# Changes to a minibinder against a HEPN AbiU2-like protein

The target was a HEPN AbiU2-like domain-containing protein from Gammaproteobacteria. Its site combined helical residues, including Phe41, Thr45, Phe77, Met78 and Met136, with loop residues such as Phe52, Asn140 and Arg145.

Target sequence: MNHSVLGFTEEGLTRSLSYSGFVLLAFELVKSLIVEPIKLFYRDTTFHSGPFKSYEHDVRSRHKNEFEACLLYLRDFMNAIDSDDMASIQALRKHRNELAHNLPKHLHSLDIASHRELLERVDRALFKLSNYRTYMEIGNDPEFRGLGIDWGTVYGTEYMIFKEVIEKVRVIQEQEP

The starting design, a 63-residue minibinder with three helices, was the initial running best.

Starting sequence: MPNEEFVEEKREEYKEALEEAEASGDPELIEEAKRILGEQAPVMMPEKYEEYEKTGDIDVFFD

Folding the sequences together gives this model.
Amino acid sequence: MNHSVLGFTEEGLTRSLSYSGFVLLAFELVKSLIVEPIKLFYRDTTFHSGPFKSYEHDVRSRHKNEFEACLLYLRDFMNAIDSDDMASIQALRKHRNELAHNLPKHLHSLDIASHRELLERVDRALFKLSNYRTYMEIGNDPEFRGLGIDWGTVYGTEYMIFKEVIEKVRVIQEQEP
Amino acid sequence: MPNEEFVEEKREEYKEALEEAEASGDPELIEEAKRILGEQAPVMMPEKYEEYEKTGDIDVFFD
């Protein structure tokens, strides 16, 4: 493809592809903080015993899309996020879908800087989820319970990686050709 | 913290499951019902789980 015909430079193309790659990765980290922890919470529930409701009944029944069902579970059942948090995460998913499915159409027109506020809102939402998950993993461990830990300030590896990804995106957003 | 209405629903489900397992007379099913309760209670009922750890009394979940 002749990039000069589309009105962008090689540096501009690299910048757009790098941004898009970071957004795709950021969303996969979002999924890992939302879907996987819930599935693990229900993994040891015996679906064959009959007396316990399953992941299907408690989570998947909320929406036909698994990711959306997990968001509704976290908002309505677990109170781990609010509606603004949910909307921000949904907006990121939409942006990722547009990048993943329509990238050639957007390479010339991609306004990288305009998405800074979205990523900041998502960052705040994921911080809450990471606090919640960290508490679920170690908060009931007797070794940690007596230490007076403020669980609203503790987060796990997935959020640490997300922070690094967002910092790379911010660097790209601030660059000028 | 889980929604109180949904916690009440889960608490009744755990109670019914344990009662059905005990009525069955199957010790493996009883142990499974107790294990699942013990694994989910730290998330669903953290305050009651703390009391359970101190007392060993599973009935604290159902009071």

All structures and binding outcomes were computed, and none was measured.

## 1. I36Q

I36Q was predicted to be severely damaging. In binder helix 2, Ile36 had packed against target Thr45 and Phe52. Glutamine gave no reliable binding pose, suggesting that this patch depended on isoleucine's branched, nonpolar shape.

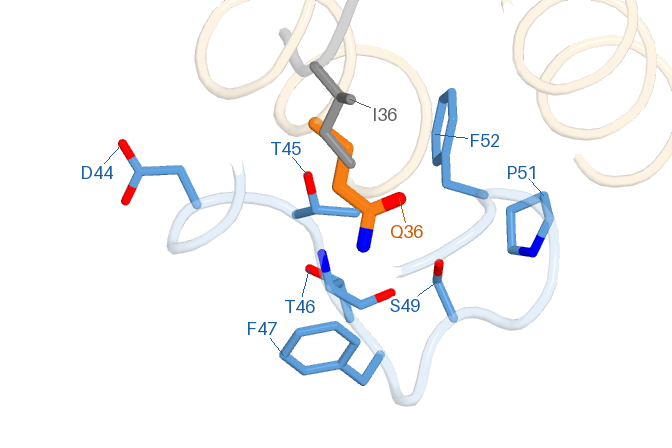
I36Q overlaid on the earlier pose near target Thr45 and Phe52, with the old side chain gray, the new one orange and target residues blue. Dashes in these pictures mark polar contacts in a single prediction; some don't hold up in repeat predictions, and the text doesn't count them.

## 2. P2Y, N3Q, P46L, Y49W

The calculation strongly disfavored P2Y, N3Q, P46L and Y49W together. In the binder's N-terminal loop, Pro2 had rested on target Met78, and Asn3 had formed a backbone hydrogen bond with target Phe77. The two helix 3 positions were peripheral. No dependable pose emerged, and no single change could be blamed.

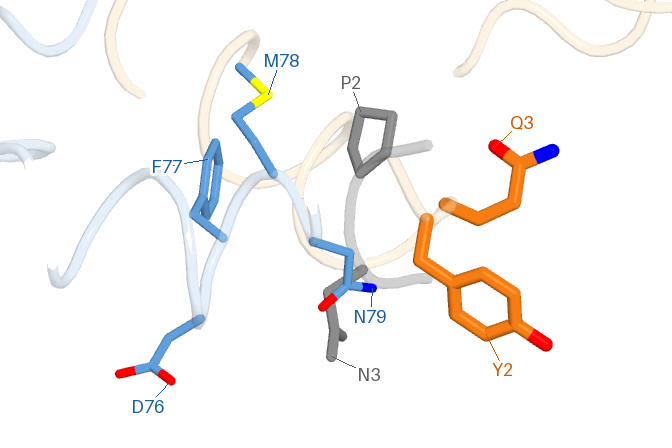
P2Y and N3Q overlaid on the earlier pose near target Phe77 and Met78.

## 3. N3A, Y14V, E32S, I36E

Combining N3A, Y14V, E32S and I36E was predicted to be damaging. Binder Tyr14, in helix 1, and Ile36 had both contacted target Phe52. Shrinking one and charging the other may have left that ring poorly covered, although the pose was uncertain and the changes were not separated.

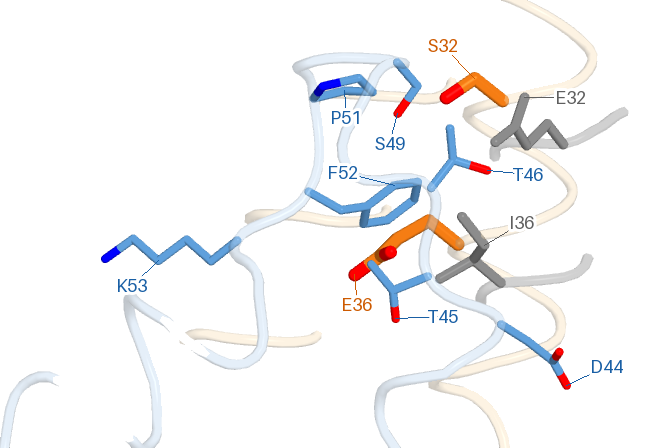
I36E and E32S overlaid on the earlier pose near target Thr45, Thr46 and Phe52.

## 4. V43L

V43L was disfavored by the calculation. Binder Val43, in helix 2, had sat against target Phe41, Met78 and Met136. Leucine was also hydrophobic but could not be placed reliably, suggesting limited room there.

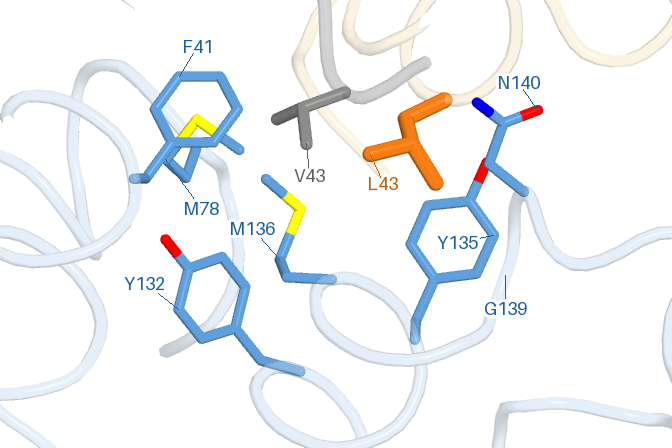
V43L near target Phe41, Met78 and Met136.

## 5. F6Q, A17Y, I36A, Q40F

F6Q, A17Y, I36A and Q40F were jointly predicted to be very damaging. In binder helix 1, Phe6 had packed on target Asp76 and Phe77, and Ala17 on target Pro51 and Phe52. Phenylalanine could not reproduce the side-chain hydrogen bond from binder Gln40, in helix 2, to target Thr45. With the pose unresolved, the cause remained open.

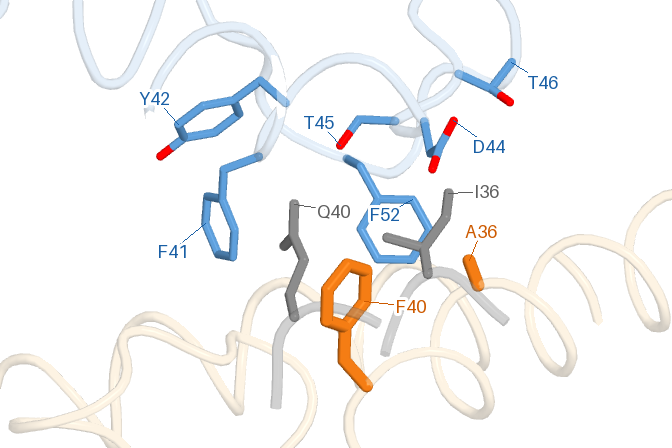
Q40F and I36A overlaid on the earlier pose near target Phe41, Thr45 and Phe52.

## 6. I36M

The calculation strongly disfavored I36M. Methionine kept the binder position hydrophobic, yet no trustworthy pose replaced isoleucine's packing on target Thr45 and Phe52. Shape therefore seemed to matter beyond hydrophobicity.

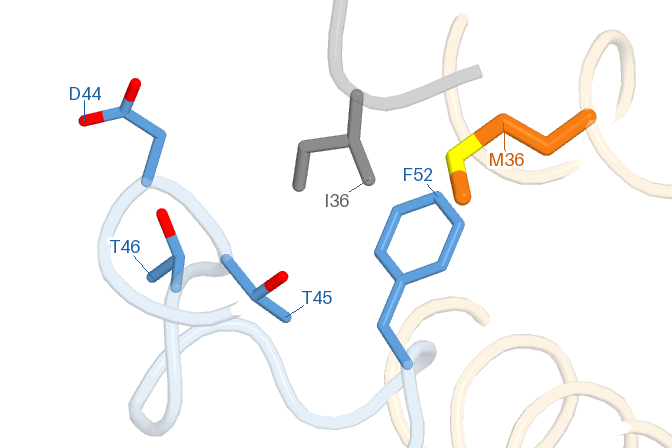
I36M overlaid on the earlier pose near target Thr45 and Phe52.

## 7. A17I

A17I was predicted to be highly damaging. The methyl group of binder Ala17 had fitted against target Pro51 and Phe52. Isoleucine left the pose uncertain, possibly because its branched bulk crowded this close approach.

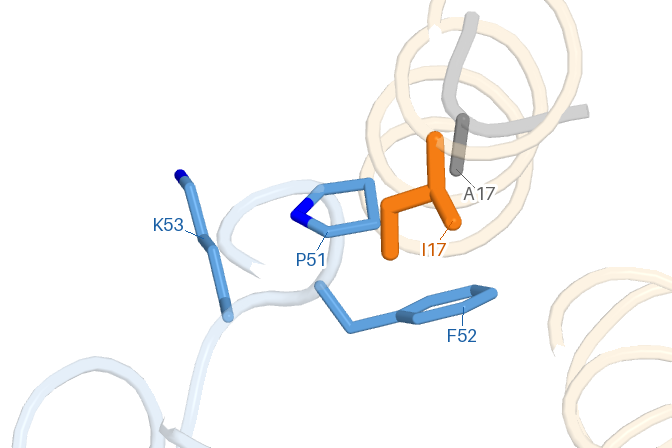
A17I overlaid on the earlier pose near target Pro51 and Phe52.

## 8. Q40E

Q40E was heavily disfavored by the calculation. Binder Gln40 had packed on target Phe41 and hydrogen-bonded to target Thr45. The similarly sized glutamate yielded no credible pose, perhaps because it added negative charge and removed a hydrogen-bond donor.

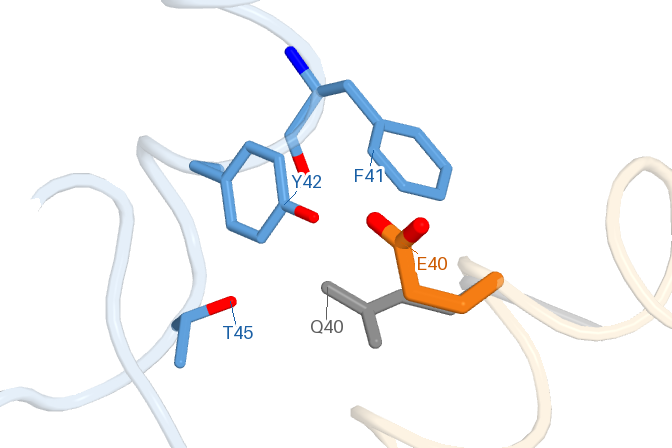
Q40E overlaid on the earlier pose near target Phe41 and Thr45.

## 9. V43D

Severe damage was predicted for V43D, and the binder could not be placed with confidence. Aspartate presumably paid a large cost for shedding water where valine had met nonpolar target Phe41, Met78 and Met136.

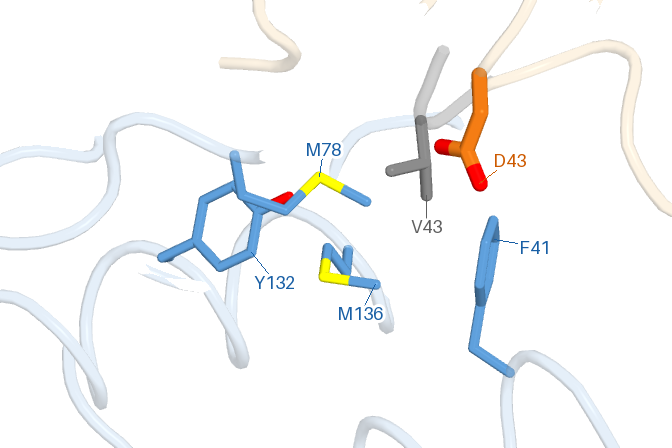
V43D overlaid on the earlier pose near target Phe41, Met78 and Met136.

## 10. E20L, L29I, V43I, Y49G

The combination of E20L, L29I, V43I and Y49G was strongly disfavored by the calculation. Binder Glu20, Leu29 and Tyr49, one in each helix, had only grazed the target. Enlarging Val43 may have crowded target Phe41, or glycine may have loosened binder helix 3, but no reliable pose distinguished these explanations.

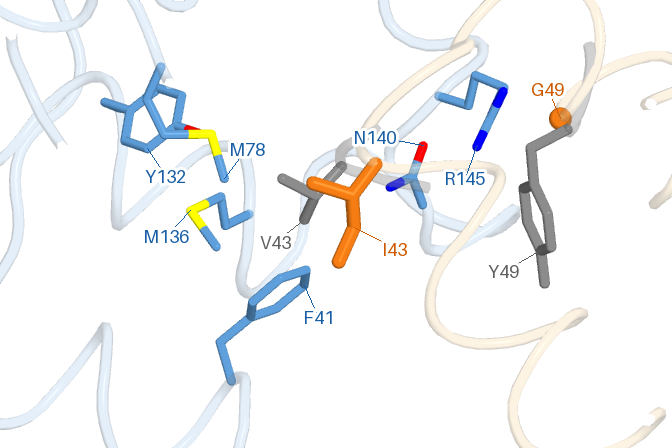
V43I and Y49G overlaid on the earlier pose near target Phe41, Met136 and Arg145.

## 11. A17L, E32N, R35K, E53I

Together, A17L, E32N, R35K and E53I were predicted to be very damaging. Binder Arg35, in helix 2, had hydrogen-bonded to the target Asp44 backbone, and Glu53, in helix 3, had formed a salt bridge with target Arg145. Losing that charge pair or enlarging binder Ala17 could have contributed, although the pose was undetermined.

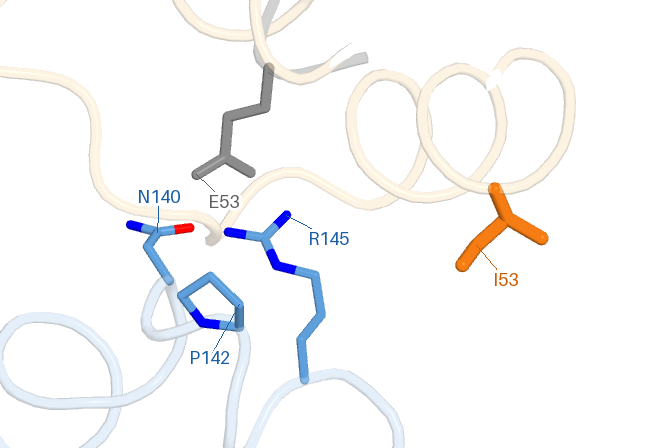
E53I overlaid on the earlier pose near target Asn140 and Arg145.

## 12. P2L, A17M, R35L, M44L

The calculation heavily disfavored P2L, A17M, R35L and M44L as a set. Binder Met44, in helix 2, had lain against target Phe41, Phe77 and Met78, where branched leucine might fit differently. Binder position 17 also grew, and position 35 lost its donor groups. No convincing pose clarified their roles.

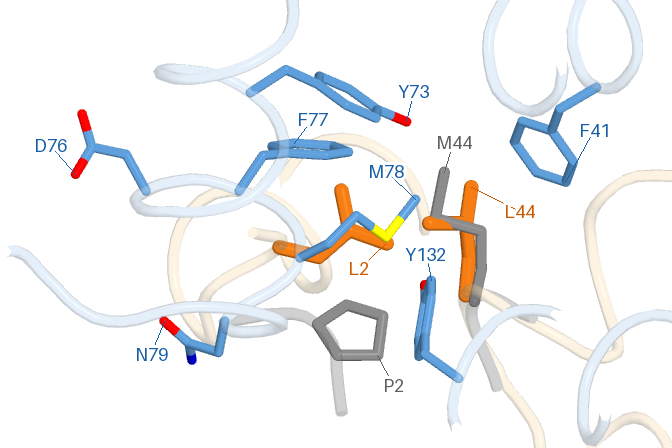
M44L and P2L overlaid on the earlier pose near target Phe41, Phe77 and Met78.

## 13. E39R

E39R was predicted to be highly advantageous and became the running best. Binder Glu39, in helix 2, had scarcely reached target Phe41. Arginine packed on it and hydrogen-bonded to the target Arg43 backbone, while binder Arg35 lost its bond to target Asp44. A long donor side chain apparently suited this edge better than an acid.

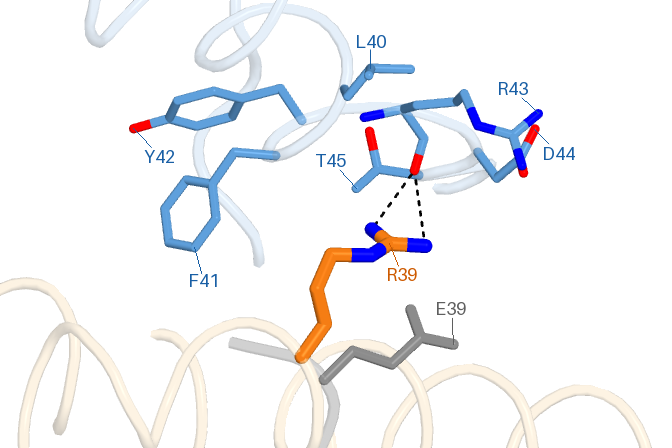
E39R near target Phe41, Arg43 and Asp44.

## 14. A17E

A17E, added to the E39R design, was disfavored by the calculation. Glutamate kept alanine's contact with target Phe52 but lost target Pro51, and binder Arg39 no longer packed on target Phe41. A larger, charged group seemed poorly matched to this nonpolar loop surface.

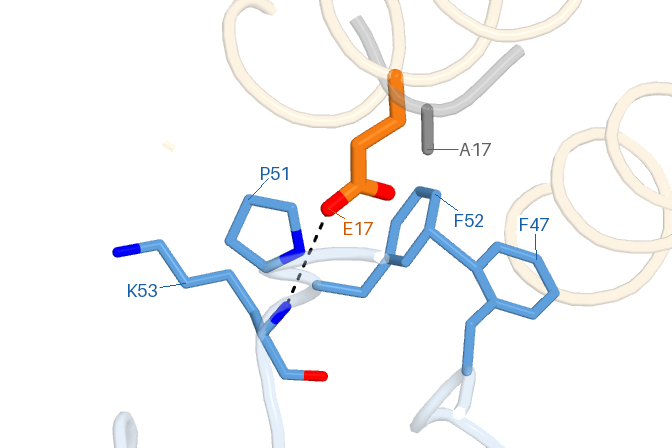
A17E near target Pro51 and Phe52.

## 15. E32V

E32V was predicted to be severely damaging. Binder Glu32, in helix 2, had only brushed target Asp44 through Phe47, and valine gave no dependable pose. These light contacts did not explain so large an effect.

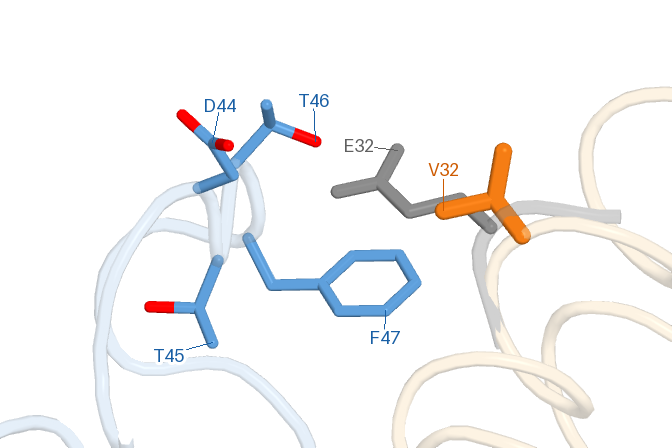
E32V overlaid on the earlier pose near target Asp44 through Phe47.

## 16. P42R

The calculation favored P42R, which joined E39R in the running best. Binder Pro42, in helix 2, had packed on target Asn140. Arginine added packing on target Gly139 and hydrogen bonds to target Tyr135 and Met136, so its reach probably helped. Elsewhere, binder Arg35 gained a salt bridge with target Asp44, although binder Glu32 approached that same negative charge and Arg39 lost its packing on target Phe41.

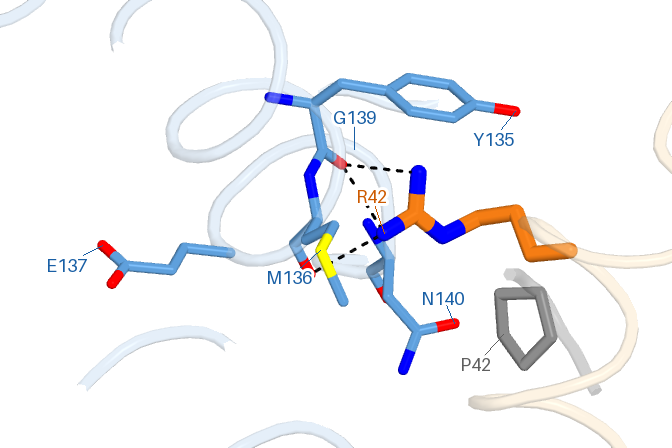
P42R near target Tyr135, Met136, Gly139 and Asn140.

## 17. F6A

F6A was predicted to be tolerated, leaving the running best unchanged. Binder Phe6 had contacted target Asp58, Tyr73, Phe77 and Met78, whereas alanine retained only Phe77. Binder Lys10 gained packing on target Phe77, and Asn3 a hydrogen bond to the target Asp76 backbone, which may have compensated.

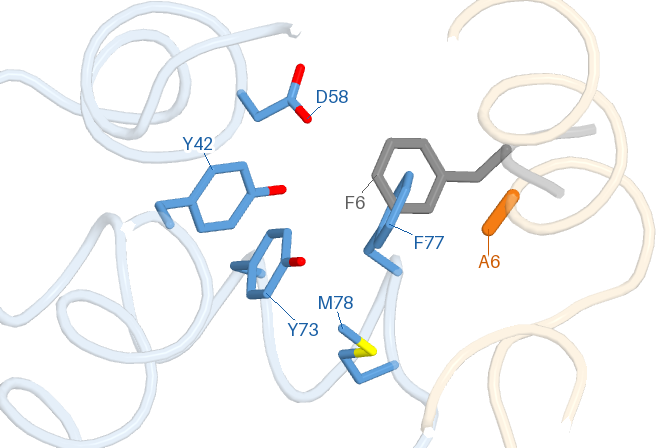
F6A near target Tyr73, Phe77 and Met78.

## 18. R39L, R42D, V43L, E53W

R39L, R42D, V43L and E53W were collectively predicted to be very damaging. They removed the binder arginines that bonded to the target backbone, eliminated the salt bridge partner of target Arg145, and repeated the disfavored V43L. The pose was unreliable, and the loss could not be apportioned.

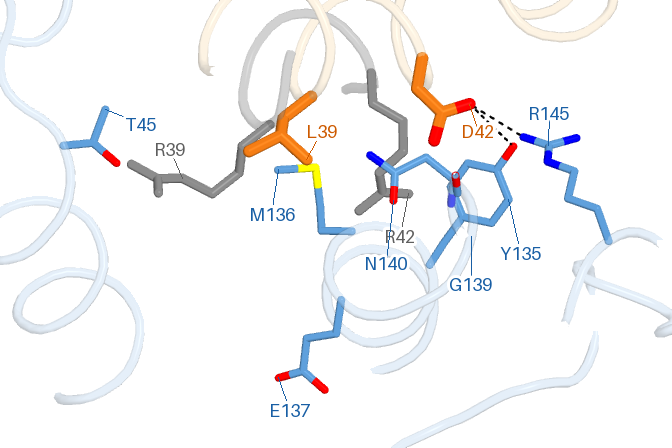
R42D and R39L near target Thr45, Tyr135 and Asn140.

## 19. E20Q, Q40R, R42F, M44H

E20Q, Q40R, R42F and M44H were together favored by the calculation and were carried forward. Like glutamine, binder Arg40 packed on target Phe41, but it also reached target Tyr42, Thr45 and Phe52 and hydrogen-bonded to target Thr45 and the Lys53 backbone. Binder His44 kept methionine's packing on target Phe41 and Met78 and added a hydrogen bond to target Tyr73.

Binder Phe42 gave up arginine's hydrogen bonds but lay against target Tyr135, Gly139 and Asn140, while Gln20 kept the contact with target Pro51. Pairing packing with polar bonds plausibly helped, but no change was tested alone.

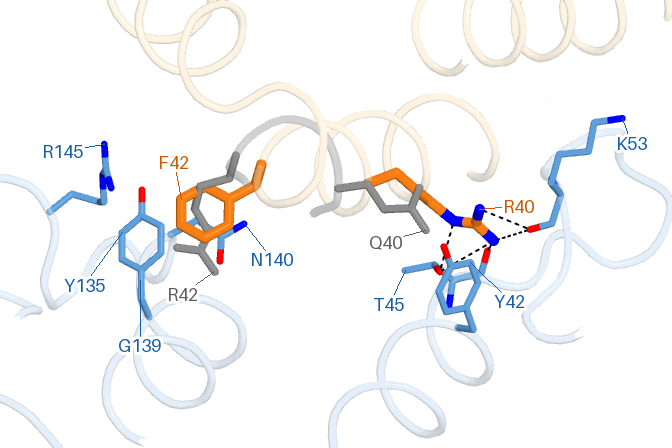
R42F and Q40R near target Thr45, Lys53, Tyr135 and Asn140.

## What the predictions favored

Design 19 was the overall best, with a confidently modelled interface and much better predicted binding than the start. It carried E20Q, E39R, Q40R, P42F and M44H.

Final sequence: MPNEEFVEEKREEYKEALEQAEASGDPELIEEAKRILGRRAFVHMPEKYEEYEKTGDIDVFFD

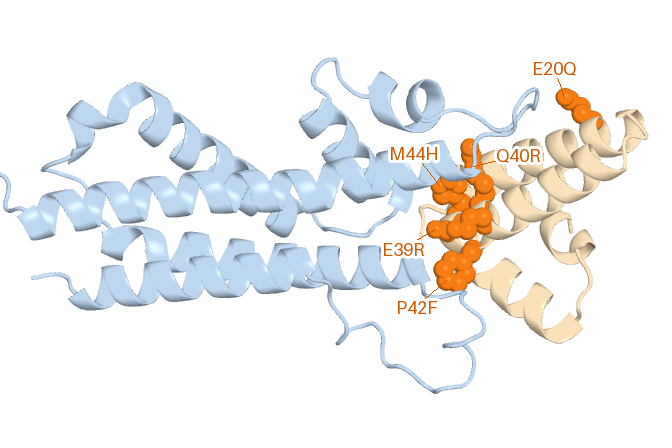
The final complex, with the target pale blue, the binder pale orange and side chains differing from the start as orange spheres.

The predictions favored an interface centered on binder helix 2. Its Ile36, against target Thr45 and Phe52, and Val43, against target Phe41 and Met136, appeared to need precise nonpolar shapes. In helix 1, small Ala17 best suited target Pro51 and Phe52, whereas the Phe6 ring was dispensable.

Around these contacts, the calculation favored arginine at binder position 39 and a long side chain at 42, near target Tyr135 and Asn140. Binder Arg40, His44 and Phe42 were supported only as part of a combination, and the Glu53 salt bridge with target Arg145 was retained but never tested alone. The predictions argued against acids at binder positions 17, 39, 40 and 43, valine at 32, added bulk at 17 or 43, and even a hydrophobic replacement such as methionine at 36.